Nanobody design against the Spo0A C-terminal domain

The starting design is a 121-residue nanobody that sits against a mostly helical patch of a Bacillota protein containing the C-terminal domain of sporulation initiation factor Spo0A. All structures and binding changes here are computed predictions, with no measurement to confirm them.

Target sequence: MNGIVNLNTRVSELLDRMGVPDYTAGYSFLHTAIMSVYEQPDLLGSIIECIYVVVANKHKTTVAHVEEELEHVLLATLLSGDRVMLQKVLHTLHYRQPTLREFIEMSLKYIRSAEQVG

Starting nanobody: QVQLQESGGGLVQPGGSLRLSCAASGFTFSEKRMYWVRQAPEKGLEWVSVISYDSKYIYYADSVKGRFTVSRDNAKNTLYLQMNSLKPEDAAQYYCAKIAKNSDGVLELVRGQGTQVTVSS

Folding the sequences together gives this model.
């Protein structure tokens, strides 16, 4: 039996463990954003709107809608999410909340660390 | 400058209902996503509901889903929260809020003074 969990599932598992609301469009947009940055690391070096454009194209929606939904799920996660898991993922940020870019970056770093162990 | 004024709180019995209102001024209300958040004594803020500017996208925290209904009247610059089937754990100070983004891109909530909801049991 090959026990390898694909990246798609590992991203979902991380978002669920952090307490990201899974019934919002923002969950799907965030999942796509992390997958897109994994596939195209240059997106982290670009302005955040480049990520919004990629997500909007993949979901056939507007950049404005993507921005609104991503801001909501970040806020909801930071207010009501799993504080222990968030601390594990975001541990390098001191005395401030992450930007959306930082949240995506730190989530991906966490996932990459798990890949190296396995 | 942004002003948000909540009203409609009070004392109710378990199972009862309340309707909260929030009068907004100092910004273009009809263009902004709006939030209800709450805070019980000695606890952090908890988001309750969000509604997009055009009411097309509405979300609720799991703890209130099916019992609370958010709505807005853009002509009156007013946000509403209908709270049904209230439970003791819903007792809290309730705030309406909007998001602001600081110069570093960090999201912050701008909220009013709140209105108290007390559930007797």
């Amino acid at each position: 039996m090959n026990g390898i969990v694909n990246l798609n599932t590992r991203v979902s598992e991380l978002l669920d463990r952090m307490g990201v609301p899974d019934y919002t469009a923002g969950y799907s947009f965030l999942h796509t954003a992390i997958m897109s940055v994994y596939e195209q690391p240059d997106l982290l070096g670009s302005i955040i709107e480049c990520i919004y454009v990629v997500v909007a194209n993949k979901h056939k929606t507007t950049v404005a809608h993507v921005e609104e939904e991503l801001e909501h799920v970040l806020l909801a996660t930071l207010l009501s999410g799993d504080r222990v898991m968030l601390q594990k993922v975001l541990h390098t940020l001191h005395y401030r909340q992450p930007t959306l870019r930082e949240f995506i970056e730190m989530s991906l770093k966490y996932i990459r660390s798990a890949e190296q162990v396995g | 400058q942004v002003q948000l004024q909540e009203s409609g709180g009070g004392l109710v019995q378990p199972g009862g209902s309340l309707r909260l209102s929030c009068a907004a001024s100092g910004f273009t209300f009809s263009e902004k996503r709006m939030y209800w958040v709450r805070q019980a004594p000695e606890k952090g803020l908890e988001w309750v509901s969000v509604i997009s500017y055009d009411s097309k996208y509405i979300y609720y925290a799991d703890s209130v889903k099916g019992r609370f209904t958010v709505s807005r009247d853009n002509a009156k610059n007013t946000l509403y929260l209908q709270m049904n089937s209230l439970k003791p754990e819903d007792a809290a100070q309730y705030y309406c809020a909007k998001i602001a983004k600081n110069s570093d891109g960090v999201l912050e909530l701008v909220r009013g003074q709140g209105t108290q909801v007390t559930v007797s049991s």

Numbering runs sequentially along each chain, not by an antibody scheme, and residues belong to the nanobody unless assigned to the target.

R33 in CDR1 forms a salt bridge with target E71, and K101 in CDR3 pairs with target E67 and E71. Y35, I99 and L109 gather around target L75. In CDR2, V50 meets target H72, Y57 rests on target H65, and Y59 lies against target T24 and E69. The framework also takes part, with L45 on target L79 and W47 on target H72 and A76. Each candidate is made from the best design so far, called the parent.

1. N to D at position 102 is predicted to bind about as well as the parent. Neither side chain has a lasting target contact at this CDR3 position, so the new negative charge has no evident partner. The replacement is not kept.

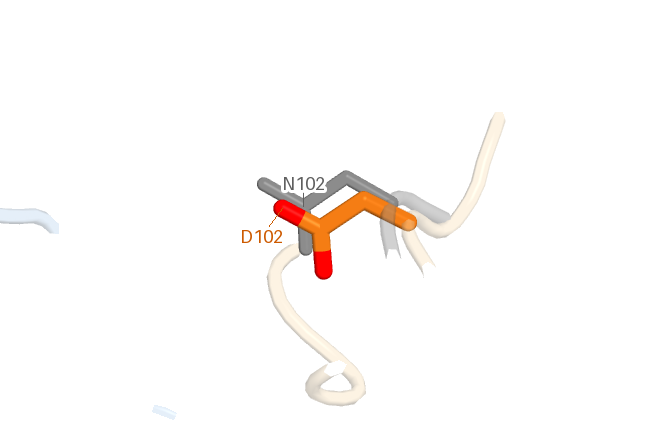
N to D at position 102, with the old side chain gray and the new one orange; target residues, blue in close-ups, are too distant to appear. Here and below, any dashes link polar atoms that lie close in one sampled model; the text goes by what most predictions agree on, which may be fewer bonds.

2. Y to W at position 53 leaves predicted binding essentially unchanged. The tyrosine only grazes target E68, and the larger tryptophan does no more, so the parent stays.

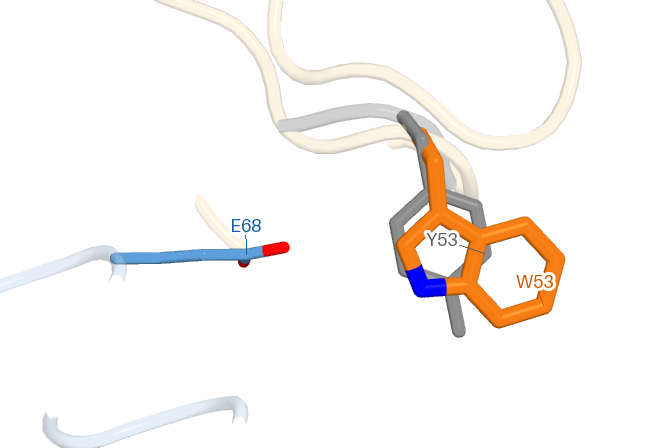
Y to W at position 53, beside target E68.

3. With Y to N at position 59, the candidate is predicted to bind much worse. Y59 lies against target T24 and E69 and hydrogen bonds to that glutamate, whereas the variant cannot be placed reliably. Asparagine can also hydrogen bond, but probably lacks the reach and broad surface of the ring.

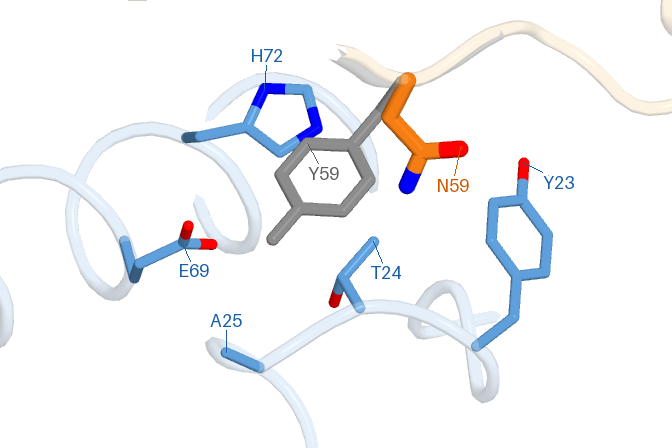
Y to N at position 59, overlaid on the parent's pose near target Y23, T24, E69 and H72.

4. Y to L at position 59 and I to T at position 99 give a candidate predicted to bind much worse. No dependable pose emerges. Leucine cannot hydrogen bond to target E69, and threonine offers target L75 less hydrophobic surface than isoleucine does. Either loss could matter.

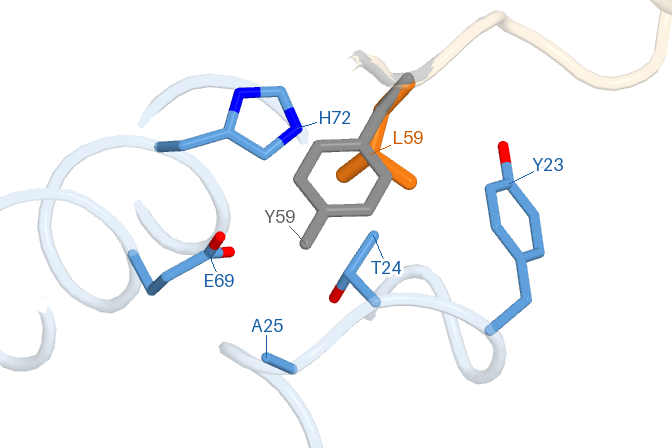
Y to L at position 59, overlaid on the parent's pose near target Y23, T24, E69 and H72.

5. This candidate combines Y to H at position 53, Y to N at 57, V to Y at 106 and L to M at 107, and is predicted to bind much worse. In the parent, Y57 meets target H65, V106 meets target Q97 and L107 meets target E71. The variant's placement is uncertain, and no single replacement can be blamed.

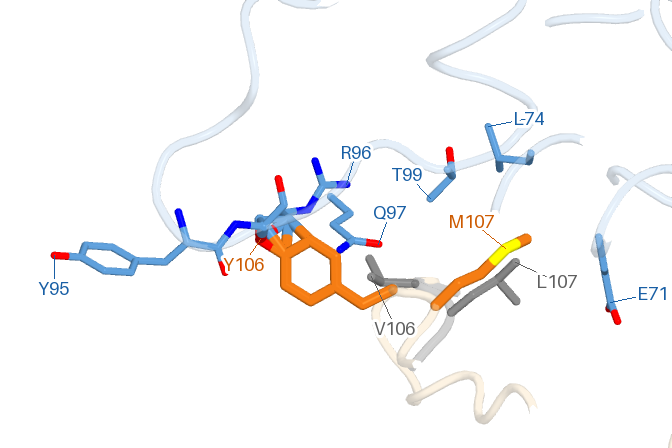
V to Y at position 106 and L to M at 107, with nearby target residues including E71, L74 and Q97.

6. Together, R to Y at position 33, V to P at 50, Y to F at 59 and L to V at 109 are predicted to make little difference to binding. The nanobody shifts. The salt bridge from R33 to target E71 gives way to hydrogen bonds from Y33 to target T24 and E69, while K32 pairs with target E68. P50 stays on target H72, F59 lies against target Y23, V109 only brushes target L75, and Y57 leaves target H65. Gains appear to offset losses, and the parent is retained.

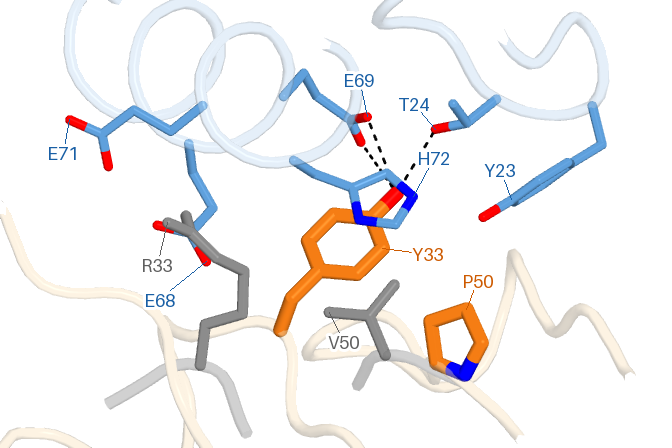
R to Y at position 33 and V to P at 50, with target Y23, T24, E68, E69, E71 and H72.

7. A candidate carrying Y to K at position 35, I to L at 99, G to A at 105 and L to D at 109 is predicted to bind much worse. It has no trustworthy pose. Y35, I99 and L109 surround target L75 in the parent, and putting charges beside that leucine plausibly costs them hydration with little in return.

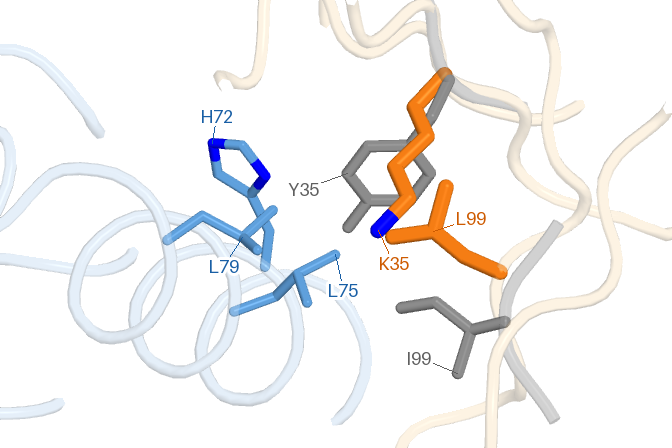
Y to K at position 35 and I to L at 99, overlaid on the parent's pose near target H72, L75 and L79.

8. G to L at position 105 is predicted to bind much worse. The glycine only skims target T99, yet the variant cannot be positioned with confidence, so lost contacts hardly explain the result. CDR3 may need glycine's backbone freedom, or there may be no room for leucine.

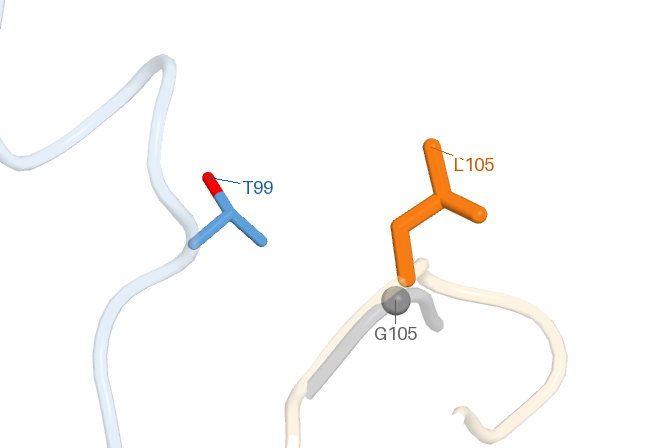
G to L at position 105, beside target T99.

9. Y to Q at position 35, Y to K at 57, Y to H at 59 and G to N at 105 make predicted binding much worse. The tyrosines that cover target L75, H65, T24 and E69 all go at once, along with the loop glycine. With no reliable pose, their separate effects are unknown.

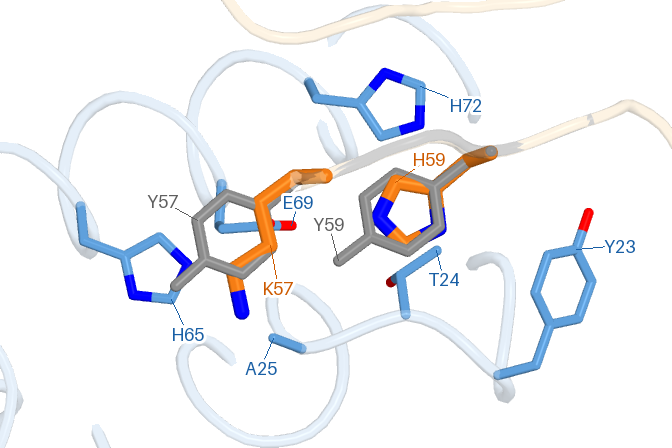
Y to H at position 59 and Y to K at 57, overlaid on the parent's pose near target T24, H65 and E69.

10. With N to D at position 102 and E to T at 108, the candidate is predicted to bind much like the parent. Neither position holds a steady target contact before or after, which fits the neutral result. The pair is not carried forward.

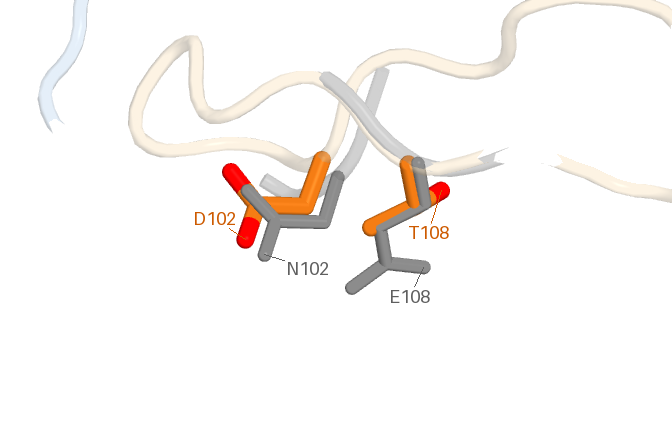
N to D at position 102 and E to T at 108, with no target residue close enough to show.

11. Pairing Y to L at position 35 with L to F at 107 yields a candidate predicted to bind much worse. The parent sets Y35 against target L75 and L107 against target E71, while the variant has no convincing placement. Leucine may leave a gap, or phenylalanine may crowd the loop.

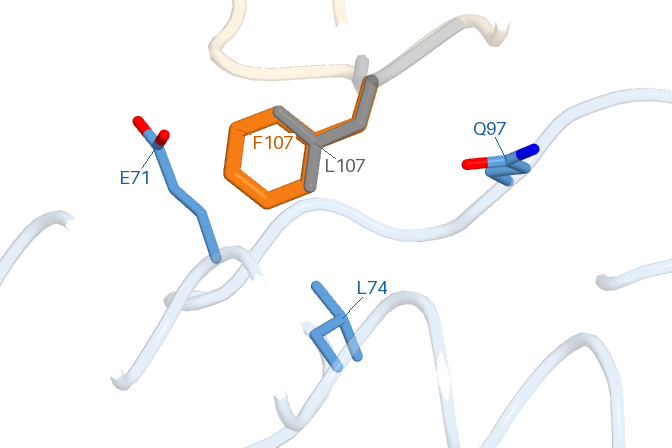
L to F at position 107, with target E71, L74 and Q97.

12. Y to E at position 59 plus G to Y at 105 is predicted to bind much worse. The pose is unresolved, but in the parent's arrangement glutamate would face target E69, exchanging a hydrogen bond for likely repulsion. Added bulk at position 105 could also contribute.

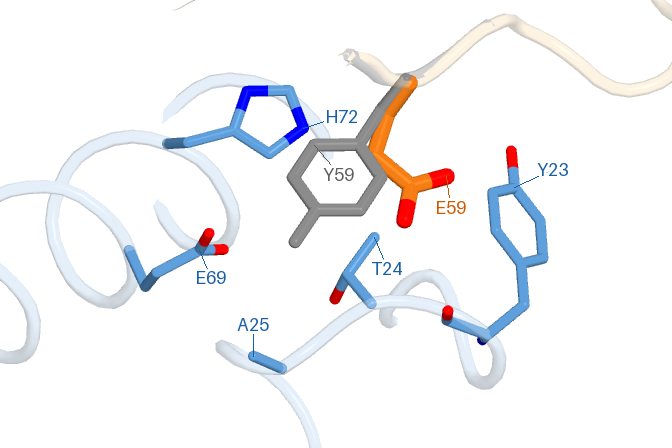
Y to E at position 59, overlaid on the parent's pose near target Y23, T24, E69 and H72.

13. Y to W at position 57 is predicted to bind worse. Tyrosine rests on target H65, and the tryptophan variant cannot be placed securely. Being aromatic is apparently not enough here, so ring size or the hydroxyl may matter.

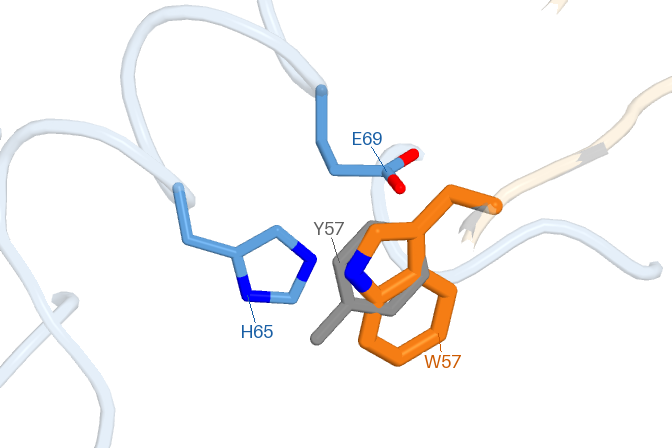
Y to W at position 57, overlaid on the parent's pose near target H65 and E69.

14. T to I at position 28 and I to V at 99 give a candidate predicted to bind much better, and it becomes the parent. Position 28 has no stable target contact either way. V99 only brushes target L75, which I99 sat against, while Y35 gains contact with target H72. The smaller valine might let Y35 settle differently, but the contacts do not readily explain so large a gain, and neither replacement is tested alone.

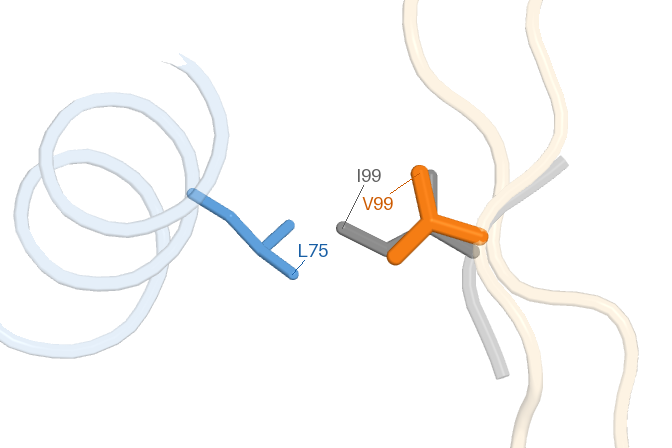
I to V at position 99, beside target L75.

15. A to K at position 100 is predicted to bind better and is carried forward. Neither residue makes a persistent target contact, so the contacts offer no explanation. Longer-range attraction to this glutamate-rich patch is one possibility, and an effect on CDR3 shape is another.

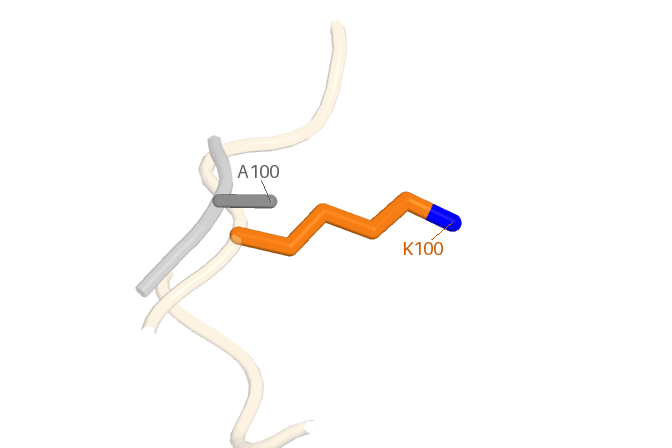
A to K at position 100, with no target residue close enough to show.

16. With Y to L at position 35, the candidate is predicted to bind worse. In the current parent, Y35 lies against target H72 and L75 and hydrogen bonds to the histidine. Leucine, shorter and without a hydroxyl, maintains none of this, which probably accounts for the decline. Tyrosine stays.

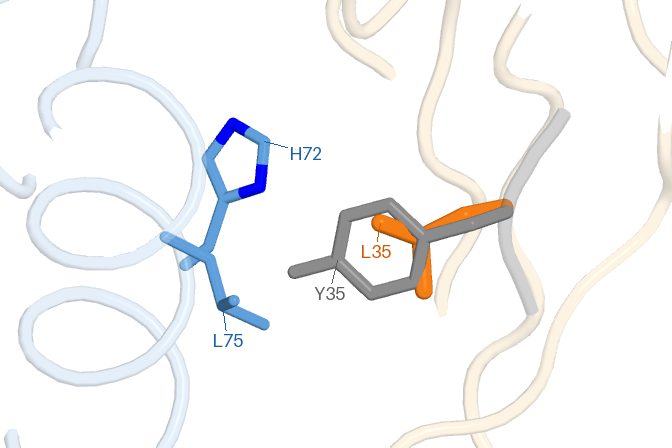
Y to L at position 35, with target H72 and L75.

17. Combining Y to H at position 57, Y to R at 59, D to I at 104 and L to Y at 109 makes predicted binding much worse. The parent's Y59 fits among target Y23, T24, E69 and H72, hydrogen bonding to target E69 and the backbone of target A25. Arginine may not reproduce that fit despite its complementary charge. However, the variant has no reliable pose, and the residues facing target H65 and L75 change too.

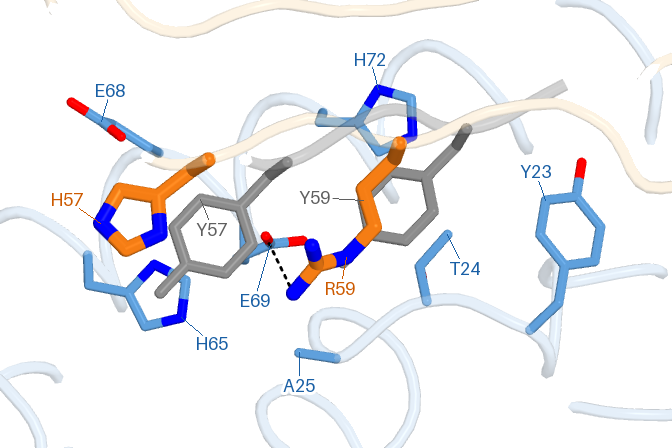
Y to R at position 59 and Y to H at 57, with target residues including Y23, A25, H65 and E69.

18. This candidate has K to S at position 32, S to T at 55, V to I at 99 and E to T at 108, and is predicted to bind better. The restored I99 lies against target H72 and L75, T108 grazes target L75, and positions 32 and 55 still lack steady contacts. R33 switches its salt bridging from target E68 and E71 to target E69. Backbone hydrogen bonds now link L45 with target S80 and W47 with target Y23, while Y35 loses its hydrogen bond to target H72. Fuller packing may help, but the credit belongs to the set, and all four replacements are kept.

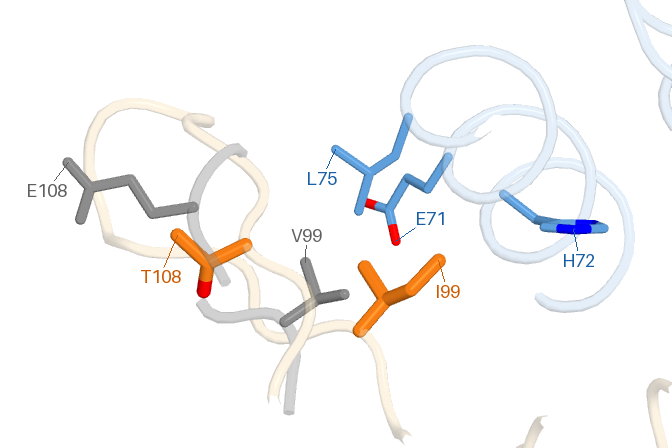
V to I at position 99 and E to T at 108, with target E71, H72 and L75.

Candidate 18 is the best overall and is predicted to bind much better than the start, with a confidently modelled interface. Its net changes are T to I at position 28, K to S at 32, S to T at 55, A to K at 100 and E to T at 108.

Final nanobody: QVQLQESGGGLVQPGGSLRLSCAASGFIFSESRMYWVRQAPEKGLEWVSVISYDTKYIYYADSVKGRFTVSRDNAKNTLYLQMNSLKPEDAAQYYCAKIKKNSDGVLTLVRGQGTQVTVSS

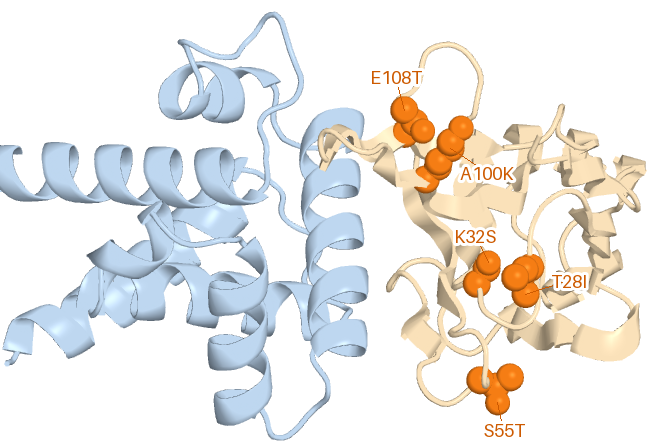
The final complex, with the target pale blue, the nanobody pale orange and side chains that differ from the start as orange spheres.

For this target, the predictions favor an aromatic and aliphatic binding face with positive charges alongside. Tyrosine suits position 59, against target Y23, T24 and E69, as well as position 35, against target H72, and position 57, against target H65. Hydrophobic I99, L107 and L109 cover target L75 and L79, although valine at 99 is also accommodated. Framework L45 and W47 extend the interface to target A76 and S80, while R33 and K101 complement target E67, E69 and E71. Lysine is favored over alanine at position 100, even without a steady contact.

The predictions argue against asparagine at 59, leucine at 35, tryptophan at 57 and leucine in place of G105. Phenylalanine at 59 is tolerated in one combination, with a shifted pose. Charges at 35 and 109 and an acid facing target E69 also look unfavorable, though that evidence comes only from combined replacements.